# A helical minibinder against a bacterial macro domain protein

The target, a bacterial macro domain-containing protein: MLKEVTGDILLSTASAIAHGVAPHDNFKQGLALALREQWPGMYKDFRHYCQTYNPKPGGAWSWKGPNSPVIINLFTQEPPTTDQDRPGKASLPNVNHALQALKKELQEHGVKSLALPRLATGVGGLEWEKVYPLLQQALKDLNIPVYIYALYKKGMAAQEA

The starting binder, 78 residues long: MSRRERRERIEEKLEELENQREAMRRLPRRMINLLREAIESGGGPDYDQLRRVYRIYMRVRRMFFRTLRELIRELREQ

In silico complex, binder last:
């Protein structure tokens, strides 16, 4: 079940939170920055993972700390062209492959519910109308609630149950 | 600021307060339901998720009182 909600995704009680990143992302803006500030250990481990494995777009990397949701980092975007700035653009093929990886991560972690933003539409540069069908297709066989945070409102809890 | 802009800002804070009040009602129920699920399954509580929901509740509660104080201060500056 996919449901669009309004609110602050950091106040979600979903078992997992997914978001789009680039390989070697430095989490300097937007939701990525908020996640880095909330879970600095995740960011540290993400940087180590990228240095060790040099991942390509089209995959996923999951992290779980004490009292955290499972955080699923979806490699939807190209790495930054310089090492200091924002990620590059997403592409529909990379998003599709990352969503297949998301499906696998959700199953492997026994995730009971998922929250995510409108994936790949901000810095990633894609239209939600093109991303949404890919998300629907990737998750259609999972029997878990999926909450799409369509409109961000800081400090407001979305209705998830 | 204009009267209309001030009224809009006050209405936004009231909307935040109503949302946060409703969340403070739902989140304890979520915790109770997690406990019921553990009892029914015999497997013990998911303590990690209980603590996460509790921490979200506490954050929402802090935001509620912060927004309330800001609204009261704004009304007094008439």
């Amino acid at each position: 079940m996919l449901k669009e909600v309004t609110g602050d995704i950091l106040l979600s009680t979903a078992s997992a939170i997914a978001h789009g990143v680039a390989p070697h992302d430095n989490f300097k803006q937007g939701l990525a920055l908020a996640l880095r500030e909330q879970w600095p250990g995740m960011y540290k481990d993400f940087r180590h993972y990228c240095q060790t494995y040099n991942p390509k777009p089209g995959g996923a990397w999951s992290w779980k700390g004490p009292n955290s949701p499972v955080i699923i980092n979806l490699f939807t975007q190209e790495p930054p062209t310089t090492d200091q700035d924002r990620p590059g653009k997403a592409s529909l093929p990379n998003v599709n492959h990352a969503l297949q990886a998301l499906k696998k991560e959700l199953q492997e972690h026994g995730v009971k519910s998922l929250a995510l933003p409108r994936l790949a539409t901000g810095v990633g540069g894609l239209e939600w109308e093109k991303v949404y069908p890919l998300l629907q297709q990737a998750l259609k066989d999972l029997n878990i609630p999926v909450y799409i945070y369509a409109l961000y409102k800081k400090g407001m809890a979305a209705q998830e149950a | 600021m204009s009267r209309r802009e001030r009224r809009e800002r006050i209405e936004e804070k009231l909307e935040e307060l109503e949302n946060q009040r409703e969340a403070m009602r739902r989140l304890p129920r979520r915790m109770i339901n997690l406990l019921r699920e553990a009892i029914e399954s015999g497997g013990g509580p998911d303590y990690d998720q209980l603590r996460r929901v509790y921490r979200i509740y506490m954050r929402v509660r802090r935001m509620f009182f912060r927004t309330l104080r800001e609204l009261i201060r704004e009304l007094r500056e008439q």

The site was made mostly of loops. The binder's first helix ran along the target's C-terminal stretch, around Gly155 to Ala158. Its second helix lay across the target loop bearing Leu11 and Thr13, and reached out to the target's Gln38 and Asn67. All structures and outcomes described here were computed, and none was measured.

## The Leu11–Thr13 loop

The first candidate changed binder arginine 52 to phenylalanine and valine 53 to alanine. Arg52 had hydrogen-bonded to the target backbone from Ser12 to Ala14 and lain against Thr13 and Asn67 to Pro69, while Val53 rested on target Thr13. With both mutations introduced, the predicted complex was far weaker. No reliable pose emerged. Phenylalanine cannot replace arginine's hydrogen bonds and alanine covers less surface than valine, so either could have been responsible.

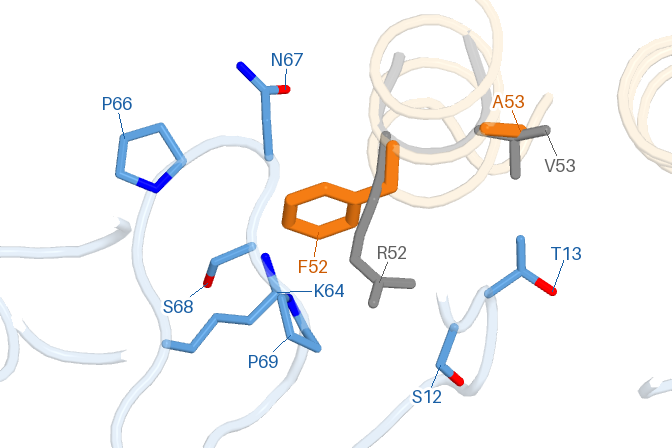
Arginine 52 to phenylalanine and valine 53 to alanine, laid onto the parent's pose near target Ser12, Thr13 and Asn67, with old side chains gray, new ones orange and target residues blue. Each close-up shows one of several predicted models, with close polar atoms joined by dashes; some don't hold up in repeat predictions, and the text doesn't count them.

Next came isoleucine 56 to glutamine, at a binder position that sat against target Leu11 and Thr13. Taken alone, this variant was expected to bind far less tightly than the parent. It could not be placed on the target with confidence. A polar amide probably made a poor substitute for hydrocarbon against the leucine and the threonine's methyl group.

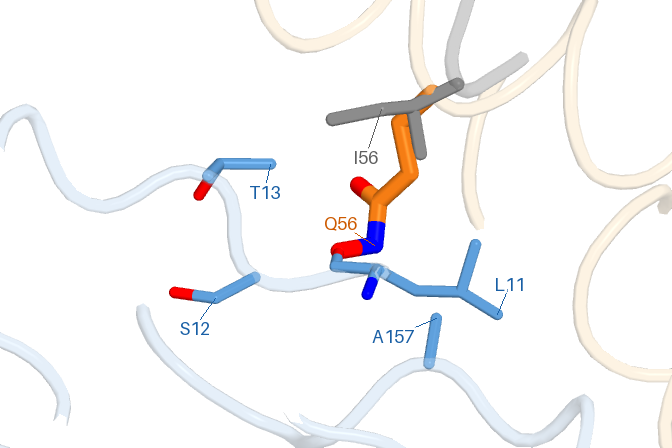
Isoleucine 56 to glutamine, with target Leu11, Ser12, Thr13 and Ala157.

## The C-terminal stretch and the loop beside it

Binder arginine 26 to valine replaced a side chain that hydrogen-bonded to the backbone of target Ala158. Compared with the parent, it produced looser predicted binding. Valine made no lasting contact, presumably because it is short and has no side-chain donor. Elsewhere, binder Asn19 lost its hydrogen bond to target Ala157, and binder Asp48 its links to target Lys64 and Asn67, although some new packing appeared on target Gly155 and Gln38.

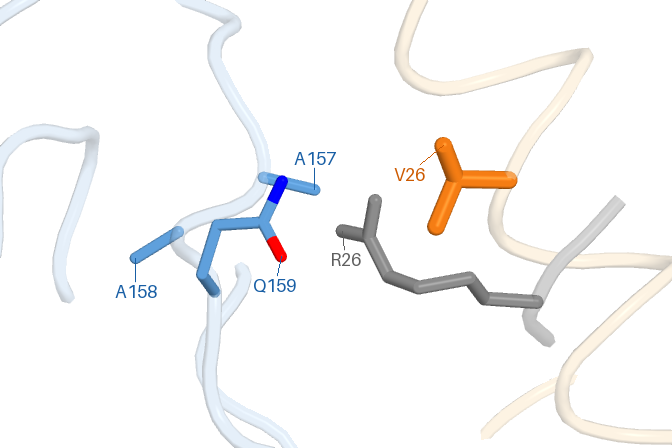
Arginine 26 to valine, with target Ala157, Ala158 and Gln159.

Glutamine 20 to leucine removed the binder amide that hydrogen-bonded to the backbone of target Gly155. For this variant, computed affinity rose sharply, and it became the parent. Leu20 lay against Gly155, and since glycine leaves its backbone exposed, a nonpolar cover may have suited it better than a hydrogen bond competing with water. Binder Glu16 now touched target Lys154, and binder Asn19 moved its backbone hydrogen bond from target Ala157 to Lys154. The binder's Asp48 links disappeared here too, suggesting that they were dispensable.

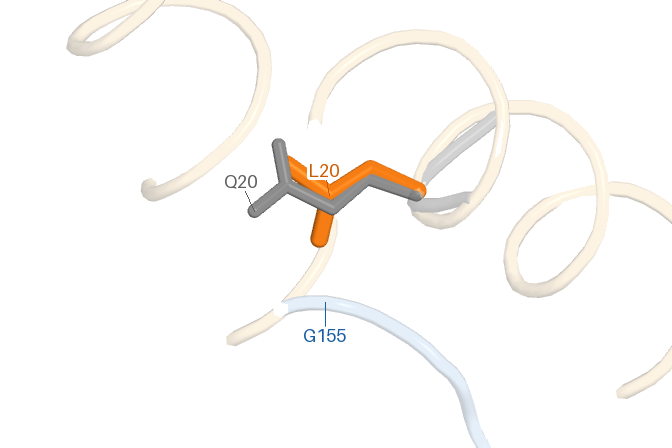
Glutamine 20 to leucine at target Gly155, with the old binder laid onto the new pose.

The following candidate paired alanine 23 to glutamine with isoleucine 56 to leucine. Binder Ala23 had only grazed target Gly155 and Ala157, whereas Ile56 sat against target Leu11, Ser12 and Thr13. Relative to the parent, modelled affinity was greatly lowered. There was no trustworthy pose to inspect. Glutamine might have crowded the C-terminal stretch, or leucine's different branching might have fitted the loop badly.

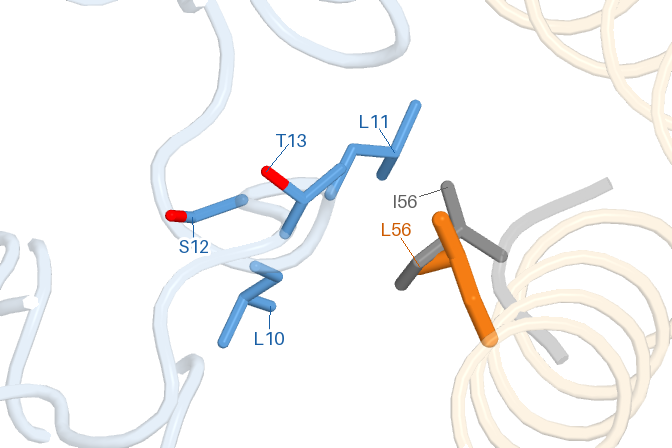
Isoleucine 56 to leucine, with target Leu10 through Thr13.

Arginine 26 to lysine altered a binder residue that, in this parent, hydrogen-bonded to the backbone of target Ala157 and leaned on Gln159. The substitution was neutral for predicted affinity and was not kept. Lysine preserved the hydrogen bond without the Gln159 contact, so a long, positively charged donor seemed sufficient in this setting.

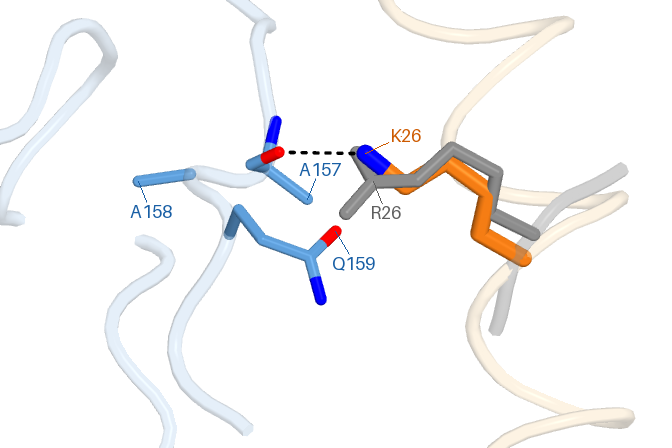
Arginine 26 to lysine, with target Ala157, Ala158 and Gln159.

Isoleucine 56 to alanine shortened the binder side chain covering target Leu11 to Thr13. When it was introduced, the modelled complex was weaker. Alanine only brushed Leu11 and Thr13, which suggested lost packing. The penalty was smaller than for glutamine, as though this patch tolerated a gap better than a polar group.

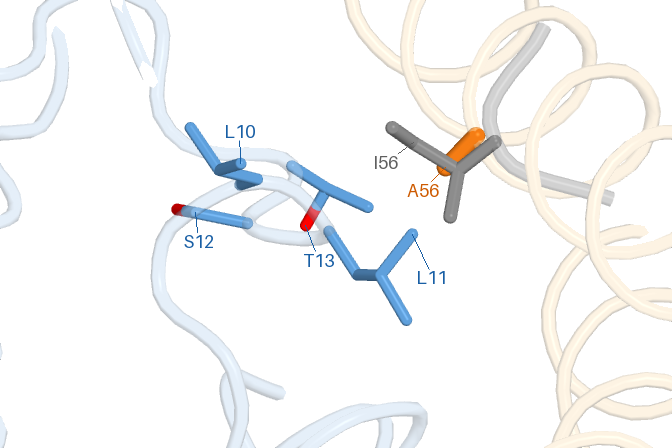
Isoleucine 56 to alanine, with target Leu10 through Thr13.

## The Asn67 edge

Arginine 55 to lysine kept the charge of a binder residue that both lay against target Asn67 and hydrogen-bonded to it. On its own, the variant was predicted to bind less tightly than the parent. Lysine still touched Asn67 but made no hydrogen bond, and binder Arg30 lost one to target Thr13. Gains at binder Glu16 and Arg52 did not compensate. Arginine's longer reach and broader head probably mattered more than charge alone.

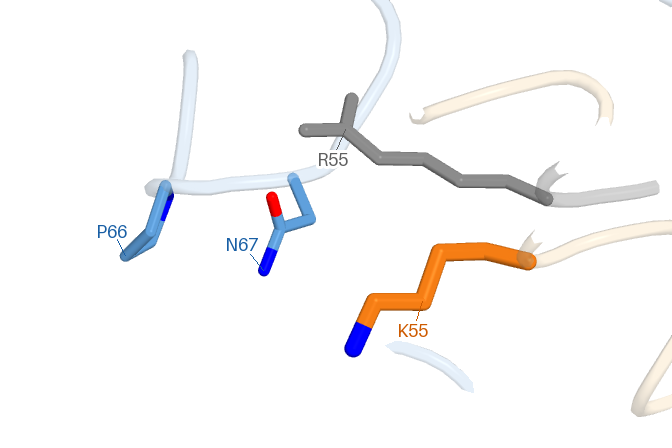
Arginine 55 to lysine, with target Pro66 and Asn67.

## Around Thr13, Ala157 and Lys154

Arginine 26 to valine returned, now with leucine 27 to phenylalanine. Binder Arg26 had engaged target Ala157 and Gln159, while its neighbour Leu27 had no persistent contact. Together the mutations produced tighter predicted binding, and both were carried into the new parent. Val26 hardly reached Ala157, but Phe27 settled against target Thr13 and Ala157, bridging the two loops. The ring was the likelier source of the gain, since valine alone had hurt an earlier parent, but the phenylalanine mutation was never tried by itself.

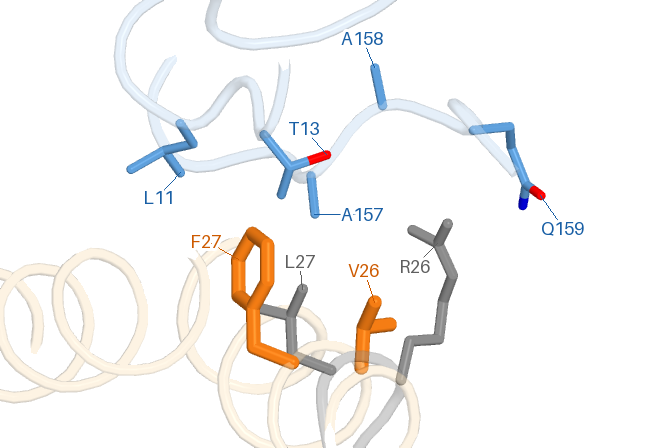
Arginine 26 to valine and leucine 27 to phenylalanine, with target Leu11, Thr13 and Ala157 through Gln159.

Another candidate combined glutamate 16 to aspartate with phenylalanine 27 to valine. Binder Glu16 had lain against target Lys154 in a salt bridge, and the ring had spanned target Thr13 and Ala157. For this variant, predicted affinity fell steeply. Aspartate kept the salt bridge, whereas valine had no stable contact. The second helix's contacts also shifted, with binder Arg51 replacing Arg55 as hydrogen-bond partner to target Asn67. Loss of the ring looked the more plausible cause, though the two mutations were not separated.

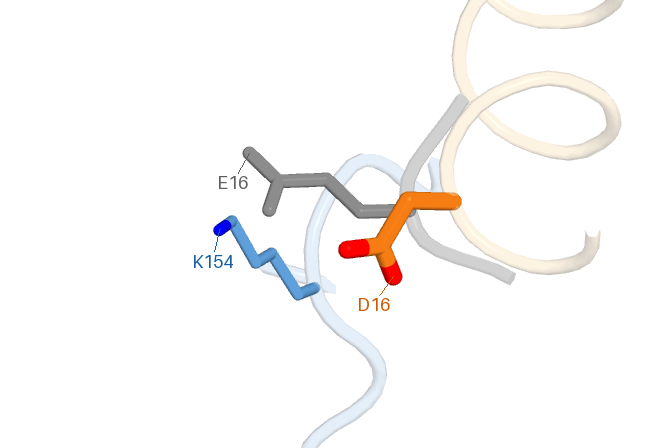
Glutamate 16 to aspartate, with target Lys154.

Alanine 23 to glutamate was then made alongside phenylalanine 27 to methionine. The binder's alanine had skimmed target Gly155 and Ala157, near the ring's seat on Thr13 and Ala157. Against the parent, computed affinity was much lower. Glu23 gained packing and a backbone hydrogen bond at target Ala157, but Met27 scarcely met that residue, and binder Val53 came off target Thr13. The new contacts apparently could not repay the lost packing, and partly burying a carboxylate may have added a cost.

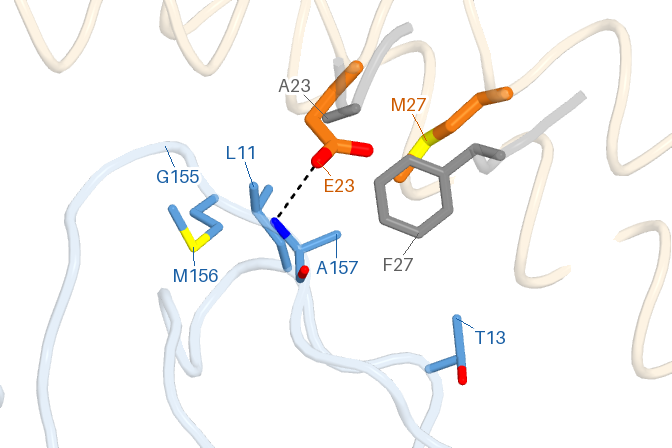
Alanine 23 to glutamate and phenylalanine 27 to methionine, with target Leu11, Thr13 and Gly155 through Ala157.

## Farther along the first helix

Glutamate 37 to arginine reversed the charge of a binder residue with no regular partner on the target. The substitution left predicted affinity about level, and the parent was retained. Arginine found no partner either, so charge at this position probably mattered little to the interface.

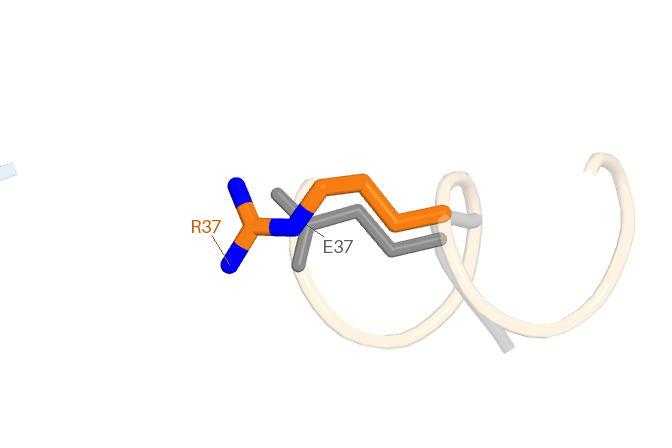
Glutamate 37 to arginine, with no target residue near enough to be drawn.

## Leu11 and the Lys153–Ala157 segment

Glutamate 16 to aspartate was tried again, with valine 60 to tyrosine. Binder Glu16 had paired with target Lys154, and binder Val60 had rested on target Leu11. With both introduced, the predicted complex was far weaker. No dependable pose was obtained. Tyrosine may have been too large for the space beside Leu11, but aspartate had now appeared in two poorly ranked candidates and could not be cleared.

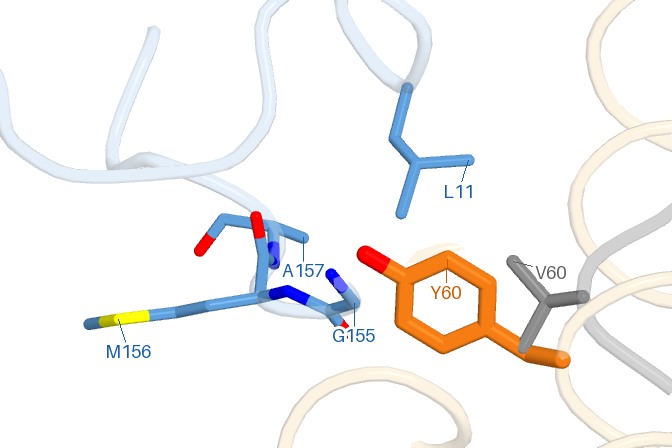
Valine 60 to tyrosine, with target Leu11 and Gly155 through Ala157.

Phenylalanine 27 to methionine was next made singly, replacing the binder's ring on target Thr13 and Ala157. Taken alone, this variant was expected to bind less tightly than the parent. Methionine made only glancing contact with target Leu11, Thr13 and Ala157, and binder Arg52 exchanged some of its partners. This isolated a contribution from Phe27, whose broad, rigid ring probably filled the space better than a flexible chain.

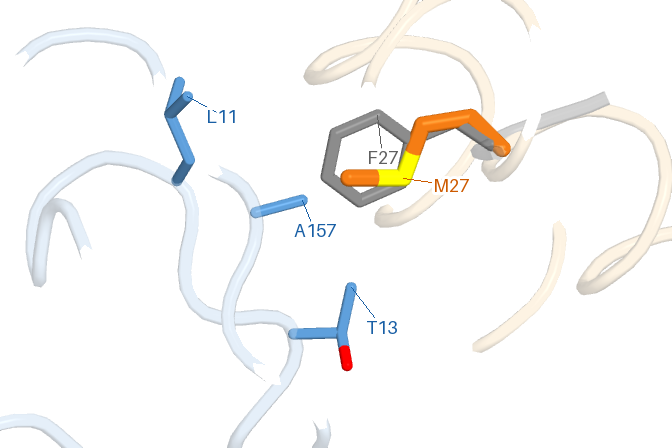
Phenylalanine 27 to methionine, with target Leu11, Thr13 and Ala157.

Glutamate 16 to glycine removed the binder side chain that was salt-bridged to target Lys154. Compared with the parent, it gave looser modelled binding. Glycine was left almost out of touch with the lysine. Loss of the charge pair was a likely reason, and glycine's poor helix propensity may have contributed.

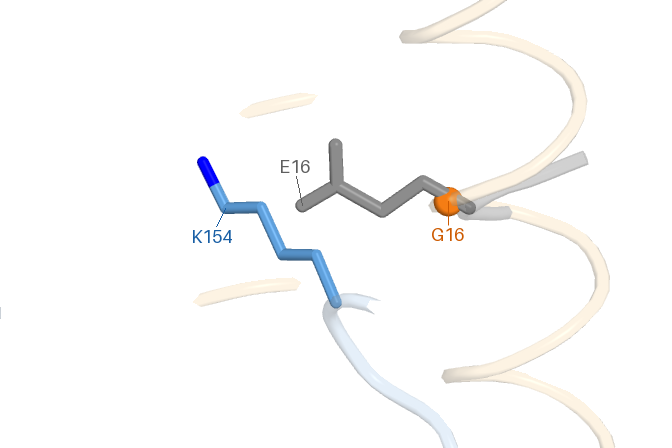
Glutamate 16 to glycine, with target Lys154.

Asparagine 19 to leucine came with valine 26 to isoleucine. Binder Asn19 had hydrogen-bonded to the backbone of target Lys154 and nestled against Gly155 and Met156, while binder Val26 just grazed target Ala157. The substitutions greatly reduced predicted affinity. Leu19 touched target Lys153 and Met156 without the hydrogen bond, and Ile26 remained marginal. Binder Arg52 and Val53 also lost packing on target Ser15 and Thr13, respectively. The missing amide was the more likely cause, though it was not tested alone.

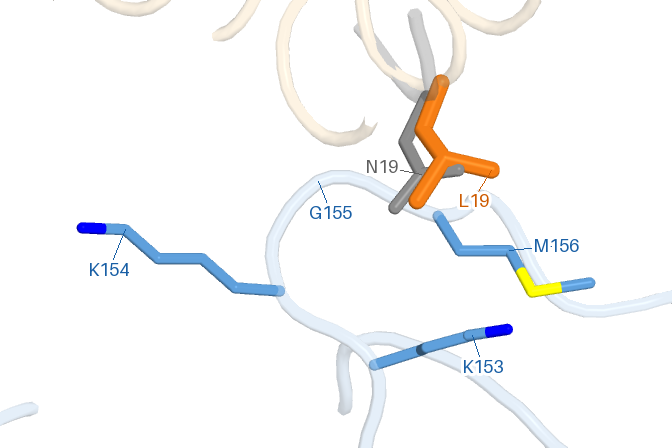
Asparagine 19 to leucine, with target Lys153 through Met156.

## The interface as a whole

The best design carried glutamine 20 to leucine, arginine 26 to valine and leucine 27 to phenylalanine. It was predicted to bind far better than the starting design, with a confidently modelled interface.

Its sequence: MSRRERRERIEEKLEELENLREAMRVFPRRMINLLREAIESGGGPDYDQLRRVYRIYMRVRRMFFRTLRELIRELREQ

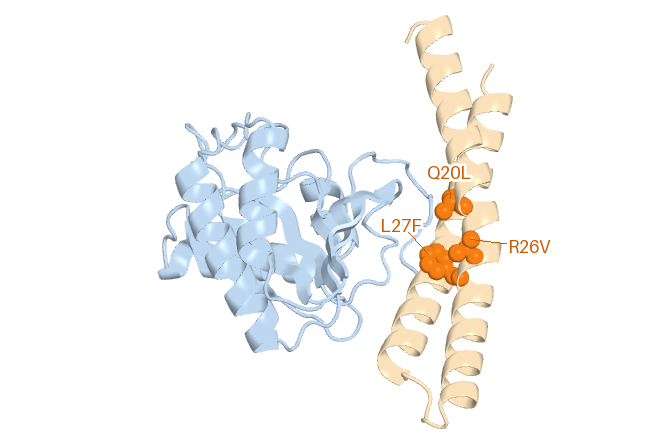
The whole final complex, with the target pale blue, the binder pale orange and side chains that differ from the start as orange spheres.

The predictions favored well-fitted nonpolar side chains over the target's loops: binder Leu20 on target Gly155, an aromatic ring at binder position 27 between target Thr13 and Ala157, and binder Ile56 on target Leu11 and Thr13. Binder Val53 and Val60 flanked that last patch, although they were changed only in double mutants.

Around this core, the models preferred glutamate at binder position 16 for target Lys154, and arginine at 55 for target Asn67. Paired mutations gave less direct support for keeping binder Asn19, Arg52 and a small residue at 23. Position 26 favored a long donor before Phe27 arrived but accepted valine beside it, and position 37 tolerated either charge. The changes to avoid, by these predictions, were a small or polar residue at binder position 56, a smaller or more flexible one at 27, glycine at 16 and lysine at 55.